Student: The target is a VOC domain-containing protein from Actinomycetes, with this sequence: MSRFYHVCFVVPDLEAAMRDLSTAAAVEWREPMAASIGEWDYRIVFTAGGEPFIELIEAPPGGPWGDTDEPRFHHLGWWTSDIDAGTDRLAKAGFPQAFSGCPYGRPFAYHHIDSIGGHVELVGHGRQPSFIDAWNPGGDRMPAINEEAHPWNPSH

The starting binder is a nanobody: QVQLVESGGGSVQAGGSLRLSCAASGSTDSLEMYGWFRQAPGKEREGVAALNPYEGTAYYADSVKGRFTVSLDNAKNTVYLQMNSLKPEDTALYYCAAAQLFTNRPFEEKFYQYWGQGTQVTVSA

In silico complex, binder last:
């Protein structure tokens, strides 16, 4: 089963994007959080109300999210049973890694997909309890790609 | 939600010791950082110690290195600040804080979402 759990946009103004989506579609938001990874600060927010989530990231350019001066689609995200195996699978399939949080103890990675103008994000399934506590309290566990039983075996 | 309640403050003479406690309750299993901050009268609040509860990595401001030790008792969900060799300049209101998301800069307040009410420490000459 291949089900994404969130879509992410990078935005230059987090509160403006939140307000616009609330106005356009009655989107409800959790409270934004400040965070850092490596040398990069960012702000992040997810929608309330369960999956699929909308994620917004506000960050300076030149970090994990590349150019952030203009609003744009960044990624669709999946949980994975094994971040190392998943990133290897994507790279071997011809989807280059744009960024990895793994050197920073953060088990996620972005792999660029030219045909959609954005990325696939894989996130290690072990982070799911923390995600639920922060962004979907009381919510159910979400499915993950099982890398051992997920034979990516395309007729190349 | 997370609630933090500090205790263990009081008055001591210079050179003395105190142990502060911070009892954490609520959704504590996913917290990625605990921090101790202090605010002396007329000064900005400053970070003094922090702890990553998963890795056990502790961080200390230069002004307290070697004198303060931060630790966690997972069974009680309680963070401790052991303060030894106290000086009058350690007099402050001490706050426990917790962060939902990890930070490399654990002494910056913007990364912490949960805060206790503070406990007073007074060190007389």
């Amino acid at each position: 089963m291949s089900r994404f759990y969130h879509v992410c946009f990078v935005v230059p103004d987090l509160e403006a994007a939140m307000r616009d989506l609330s106005t356009a579609a009655a989107v409800e938001w959790r409270e934004p959080m400040a965070a850092s990874i490596g040398e990069w600060d960012y702000r992040i927010v997810f929608t309330a109300g369960g999956e699929p989530f909308i994620e917004l990231i506000e960050a300076p350019p030149g970090g994990p999210w590349g150019d952030t001066d203009e609003p744009r689609f960044h990624h669709l995200g999946w949980w994975t049973s094994d971040i190392d195996a998943g990133t290897d699978r994507l790279a071997k399939a011809g989807f280059p890694q744009a960024f990895s949080g793994c050197p920073y103890g953060r088990p996620f990675a972005y792999h660029h997909i030219d045909s959609i103008g954005g990325h696939v994000e894989l996130v290690g399934h072990g982070r799911q309890p923390s995600f639920i506590d922060a962004w979907n309290p009381g919510g159910d566990r979400m499915p993950a790609i099982n890398e051992e039983a997920h034979p990516w075996n395309p007729s190349h | 939600q997370v609630q933090l309640v500090e205790s263990g403050g009081g008055s001591v003479q210079a050179g003395g010791s105190l142990r502060l406690s911070c009892a954490a309750s609520g959704s504590t299993d996913s917290l990625e950082m605990y921090g101790w901050f202090r605010q002396a009268p007329g000064k900005e609040r400053e970070g003094v110690a922090a702890l990553n509860p998963y890795e056990g990595t502790a961080y200390y401001a230069d002004s307290v290195k070697g004198r303060f030790t931060v630790s966690l008792d997972n069974a009680k969900n309680t963070v401790y600040l052991q303060m030894n060799s106290l000086k009058p300049e350690d007099t402050a209101l001490y706050y426990c804080a917790a962060a939902q998301l990890f930070t490399n800069r654990p002494f910056e307040e913007k990364f912490y979402q949960y805060w206790g009410q503070g406990t007073q420490v007074t060190v007389s000459a």

Where do they meet?

Tutor: The target offers strand residues M33 to I37, D41 and Y42, with G38 and E39 in the loop between. It also presents a loop at Y104 to R106, helical residues R127, P129, S130, D133 and A134, and loop residues P137 and R141. The nanobody's CDR1 meets the helical part, while CDR3 lies along the strands. Numbering is sequential along each chain, not an antibody scheme. All structures and outcomes here are computed predictions, untested by experiment.

Student: Binder F111 rests on target A34, A35 and S36. Is binding with F111L tighter, looser or the same?

Tutor: Looser, by prediction, so the starting design stays. No reliable binding arrangement emerges; leucine may cover this strand less well than the ring.

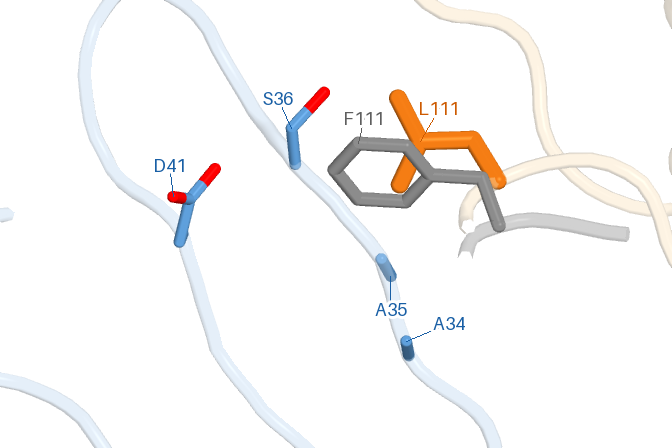
F111L near target A34, A35, S36 and D41, with the old side chain gray, the new one orange and target residues blue. The close-ups each come from a single predicted structure, whose polar contacts are dashed; the text goes by what most predictions agree on, which may be fewer bonds.

Student: Is the binder improved by S30A+N104Q+F111L? S30 touches target S130 and hydrogen-bonds to D133, N104 hydrogen-bonds to target S36 and G38, and F111 covers the strand.

Tutor: It appears so, with a large predicted gain, making this the best design so far. A30 sits against target D133, Q104 against target Y104, and L111 against target A35 and S36. Binder Q1 and D29 gain contacts with target D133 and P129, while binder Q100 and L101 leave target M33 and A35. The nanobody seems to settle differently, but this comparison cannot credit any single mutation.

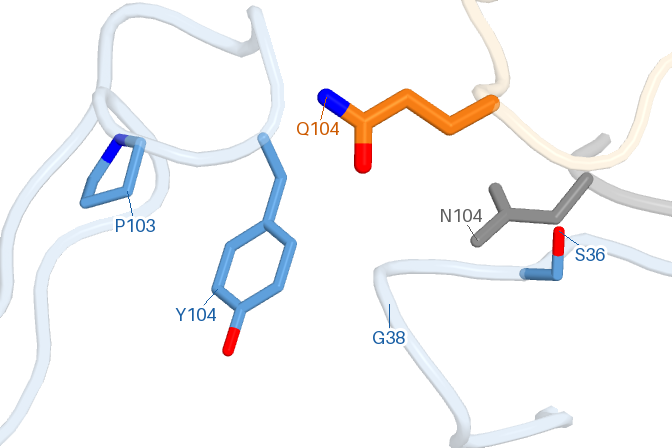
N104Q with target S36, G38, P103 and Y104.

Student: A30 now touches target D133. Is going back with A30S worth it?

Tutor: Probably not; binding is predicted to fall sharply, with no dependable placement. This isolates alanine's value in the current design. Perhaps a small nonpolar group fits against the helix better than a hydroxyl.

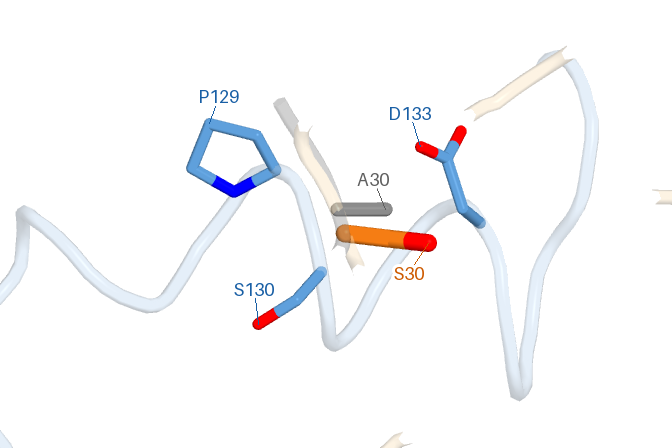
A30S with target P129, S130 and D133.

Student: What is the verdict on Y54H+F102M+T103I? Y54 has no steady contact, F102 lies on target Y104 to R106 with a backbone hydrogen bond to R106, and T103 hydrogen-bonds to target S36.

Tutor: Much looser, in the prediction, and the complex is uncertain. Isoleucine lacks threonine's hydrogen-bonding hydroxyl, which may matter, though either other mutation could contribute.

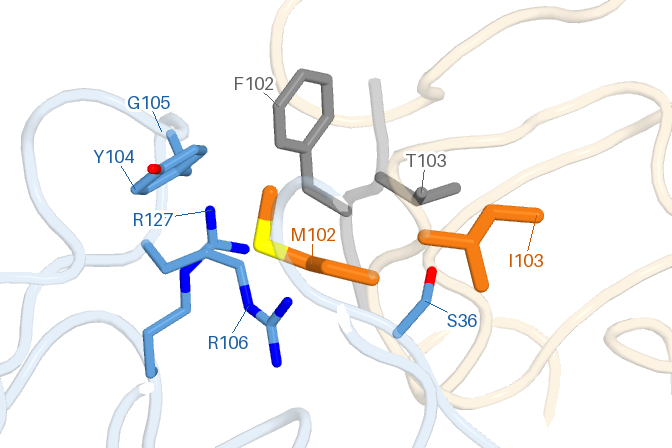
F102M+T103I with target S36, Y104, G105, R106 and R127.

Student: Does A30R+L101Y+Q104I improve things? The existing residues touch target D133, R106 and Y104, respectively.

Tutor: It appears not; predicted binding worsens greatly, and no convincing complex forms. Arginine and tyrosine may crowd the interface, and isoleucine removes an amide, but their effects cannot be separated.

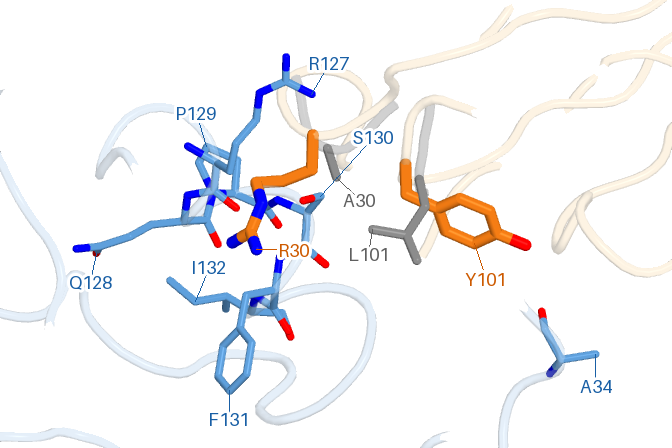
L101Y+A30R, overlaid on the earlier design's pose, with target A34 and R127 to I132.

Student: R105 forms a salt bridge with target D41 and hydrogen-bonds to the target's G38 backbone. Is R105L worth making?

Tutor: Probably not; a steep drop in binding is expected, with no clear docking position. Leucine's side chain can make neither interaction, which is the likely cause.

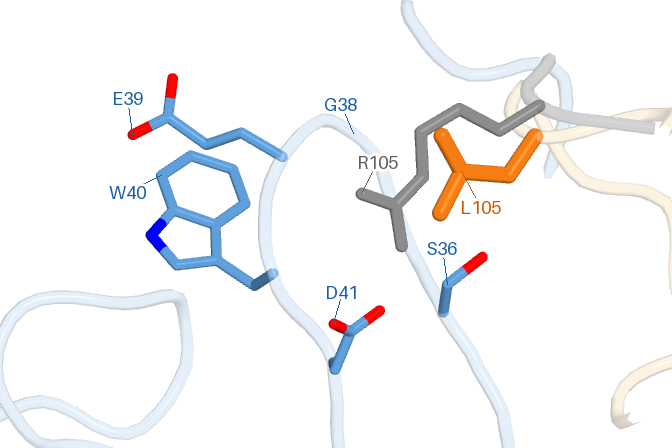
R105L, overlaid on the earlier design's pose, with target S36 and G38 to D41.

Student: Q100 hydrogen-bonds to target D133 and touches A134. Tighter, looser or the same with Q100L?

Tutor: Tighter, as modelled, and it becomes the best design so far. L100 rests on both target residues without the hydrogen bond, and binder Q113 gains contact with target M33. Leucine's shape probably suits this spot well enough to outweigh the lost bond.

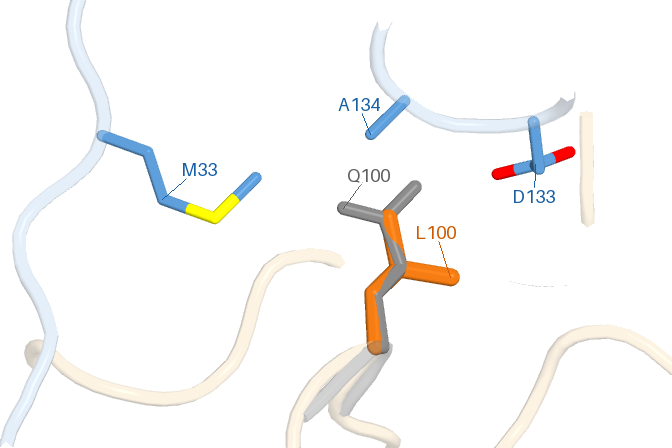
Q100L with target M33, D133 and A134.

Student: D29 touches target P129 and forms a salt bridge with target R141. Is D29E an improvement?

Tutor: It appears not; predicted binding hardly changes, so D29 stays. E29 keeps the proline contact but lacks the salt bridge, suggesting that the bridge contributes little.

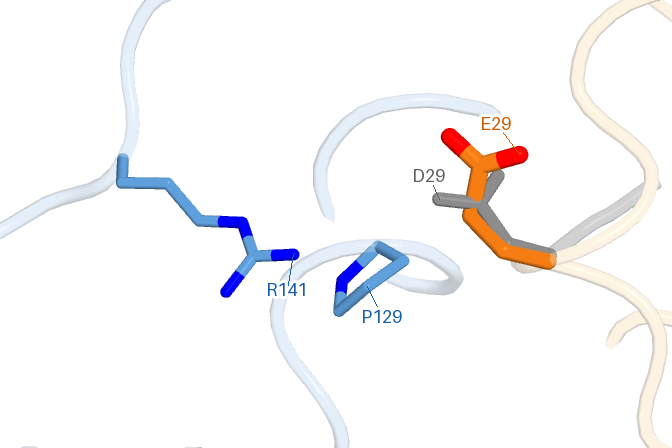
D29E with target P129 and R141.

Student: Would E32G+L111I+Y114K be worthwhile? E32 pairs with target R127 and hydrogen-bonds to S130, L111 lies on target A35 and S36, and Y114 hydrogen-bonds to target D133.

Tutor: Probably not; binding is predicted to be far weaker, and the binder cannot be placed reliably. Losing E32's salt bridge is a plausible cause, but so are the changes at the other positions.

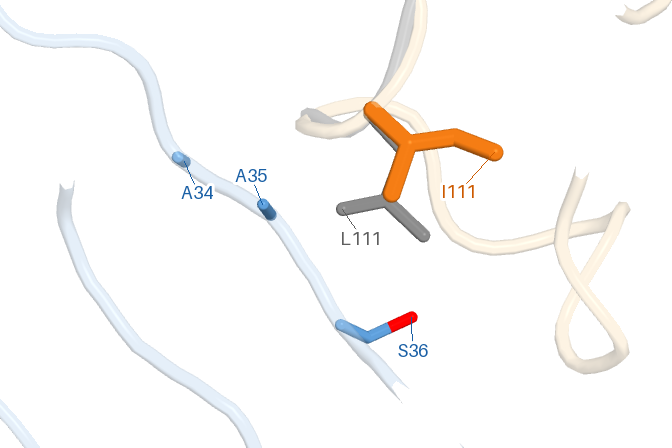
L111I, overlaid on the earlier design's pose, with target A34, A35 and S36.

Student: Give a verdict on R105I, replacing the arginine that engages target G38 and D41.

Tutor: Much looser, by prediction, again without a trustworthy arrangement. Isoleucine and leucine differ in shape yet fare alike, which points to the missing charge and hydrogen bonding.

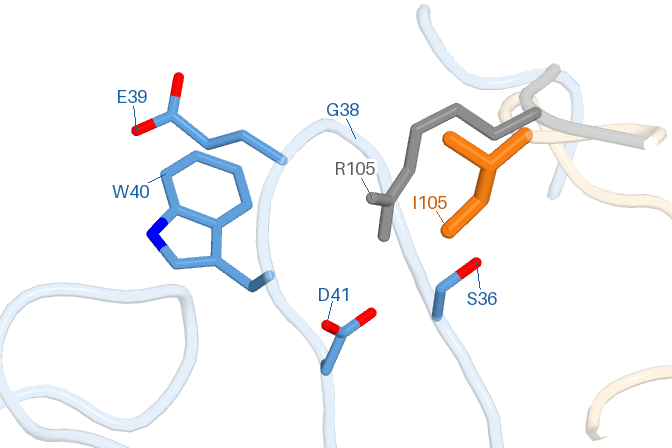
R105I, overlaid on the earlier design's pose, with target S36 and G38 to D41.

Student: Is the binder better with D29S+A30S+Q104E? D29 meets target P129 and R141, A30 meets target P129, S130 and D133, and Q104 meets target Y104.

Tutor: It appears not; computed binding worsens greatly. S29 only grazes target P129, as E104 does target P103 and Y104. S30 touches target P129 and makes a backbone hydrogen bond to S130, but leaves D133. Binder F102 also loses its bond to target R106. Both loops seem to loosen, though no single mutation can be blamed.

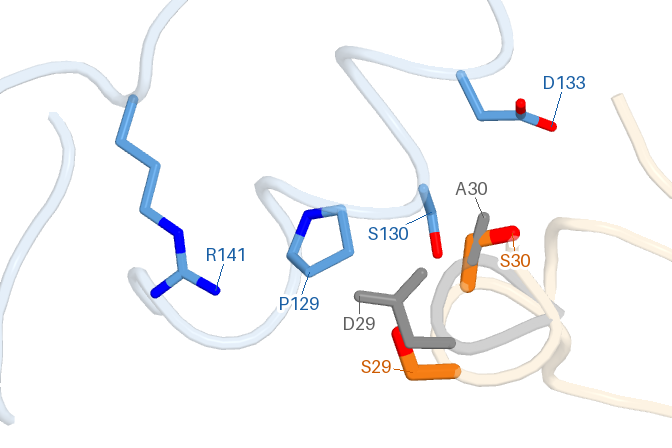
A30S+D29S with target P129, S130, D133 and R141.

Student: I'm thinking about R105K, at that same arginine beside target G38 and D41. Worth it?

Tutor: Probably, yes. A gain in binding is predicted, and this is now the best design so far. K105 keeps the salt bridge to target D41, and lies against target E39, hydrogen-bonding to its backbone. Binder Q104 gains hydrogen bonds to the backbones of target G38 and Y104. Lysine preserves the charge, and its smaller tip may give Q104 room.

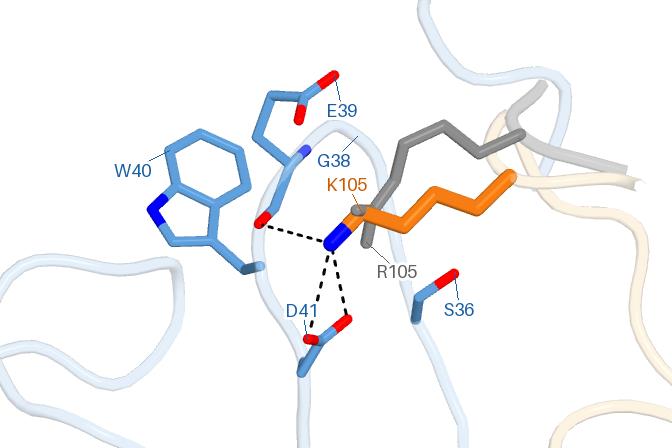
R105K with target S36 and G38 to D41.

Student: T103 hydrogen-bonds to target S36. Does T103G tighten binding, loosen it or leave it alone?

Tutor: It is predicted to loosen it greatly, leaving no well-defined complex. Glycine removes the hydroxyl and may also make CDR3 too flexible.

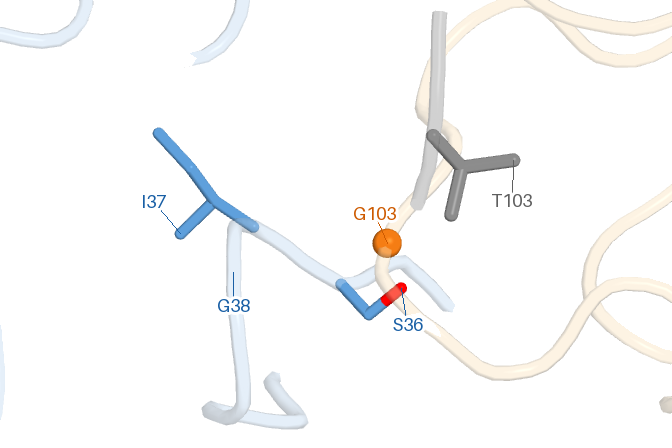
T103G with target S36, I37 and G38.

Student: L100 sits against target D133 and A134. Does L100F improve the binder?

Tutor: It appears not; modelled binding is far worse. F100 keeps those contacts and adds target M33, so the contacts alone don't explain the loss. The ring may be too bulky to sit comfortably.

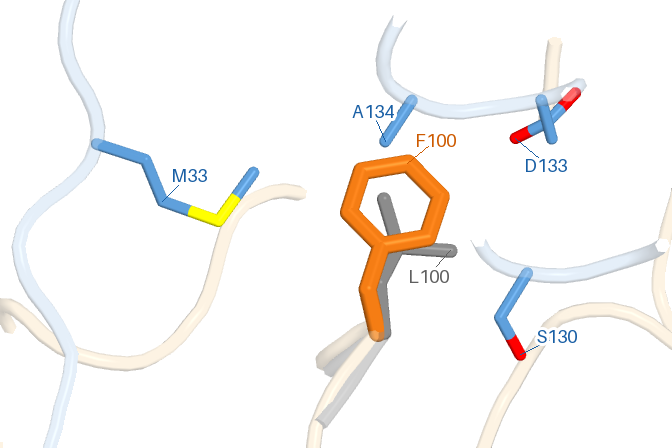
L100F with target M33, S130, D133 and A134.

Student: F102 touches target Y104 and G105, with a backbone hydrogen bond to R106. Is F102L worth it?

Tutor: Not for binding; no real change is expected, and F102 stays. L102 loses target Y104 but keeps G105 and the bond to R106, so the aromatic ring seems dispensable.

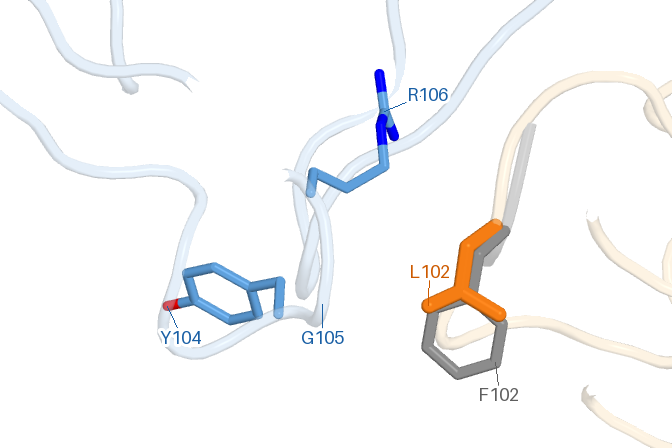
F102L with target Y104, G105 and R106.

Student: Binder E108 lies near target D41, and both are negative. What is the verdict on E108D?

Tutor: About the same predicted binding, so E108 remains. D108 still puts a negative charge near target D41, presumably leaving any repulsion in place.

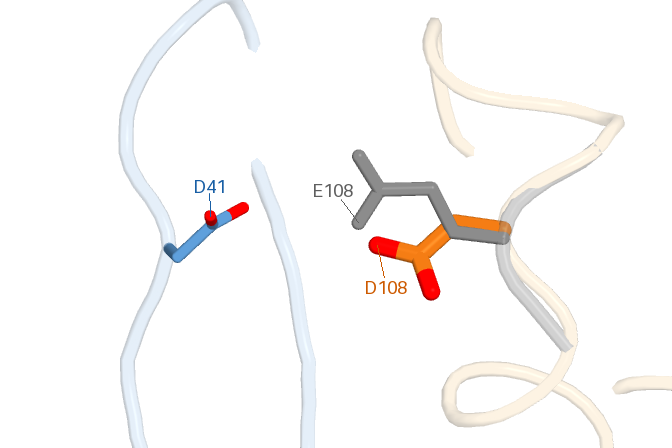
E108D with target D41.

Student: Does L100W help, replacing the leucine on target D133 and A134?

Tutor: It appears not; predicted binding drops a long way. W100 touches the same residues, but other contacts shift. Binder Q1 loses its bond to target D133 and binder D29 leaves target P129, while binder S27 and L101 pick up target D133 and M33. The large ring may push the nanobody out of position.

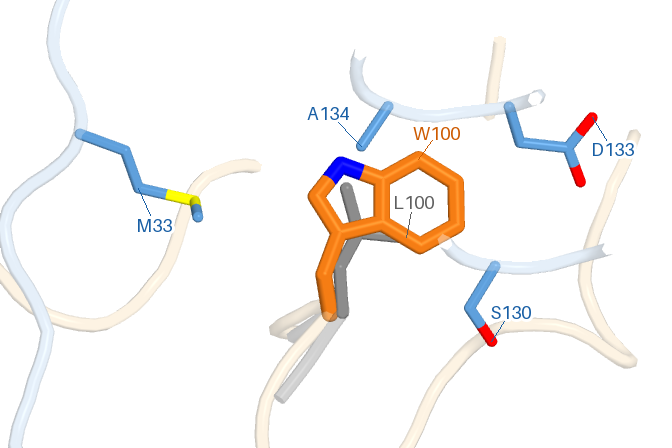
L100W with target M33, S130, D133 and A134.

Student: Is L100H worthwhile at that same contact with target D133 and A134?

Tutor: Not for binding; it is expected to roughly match leucine, which stays. H100 keeps both contacts, hydrogen-bonds to target D133 and adds a backbone hydrogen bond with target S130. A polar residue can therefore serve here, and fit seems to matter more than hydrophobicity.

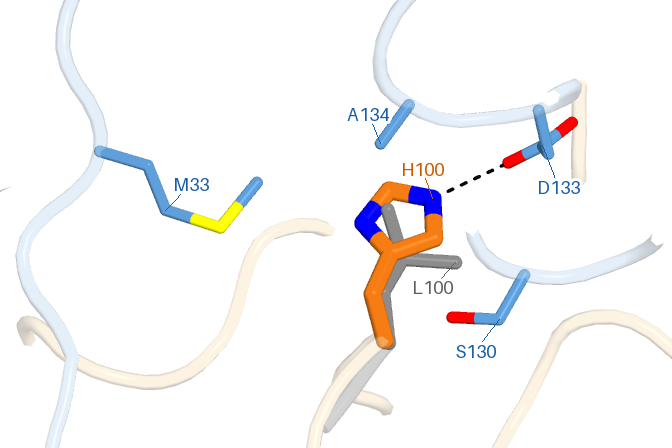
L100H with target M33, S130, D133 and A134.

Student: Which design is best overall?

Tutor: The one carrying S30A+Q100L+N104Q+R105K+F111L, which has a confidently modelled interface and is predicted to bind far better than the start: QVQLVESGGGSVQAGGSLRLSCAASGSTDALEMYGWFRQAPGKEREGVAALNPYEGTAYYADSVKGRFTVSLDNAKNTVYLQMNSLKPEDTALYYCAAALLFTQKPFEEKLYQYWGQGTQVTVSA

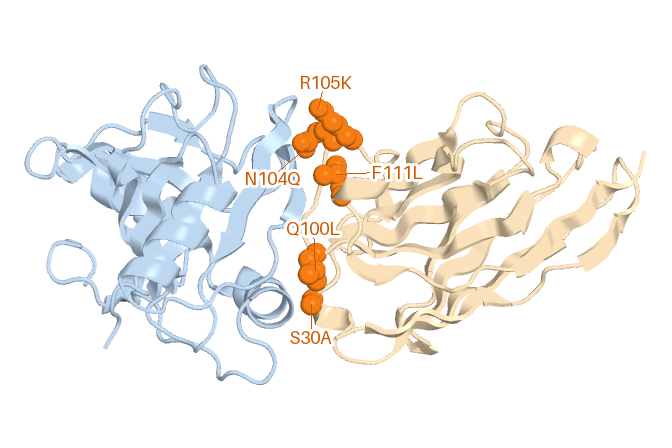
The whole final complex, with the target pale blue, the binder pale orange and side chains that differ from the start as orange spheres.

Student: So what does this target want from a binder?

Tutor: In CDR3, the predictions favor a positive charge at binder position 105, facing target D41, with lysine ahead of arginine, and threonine at 103 to hydrogen-bond with target S36. Against the helix around target D133, they favor alanine at binder position 30 and a medium-sized residue at 100, where leucine beats glutamine and histidine does about as well as leucine.

Binder E32 pairs with target R127, binder Q104 links target G38 and Y104, and binder L111 covers the strand, though none is shown to help individually, and F111L alone is unfavorable. Conservative changes at binder positions 29, 102 and 108 make little predicted difference. The predictions argue against serine at 30, phenylalanine or tryptophan at 100, glycine at 103 and hydrophobic replacements for the charge at 105.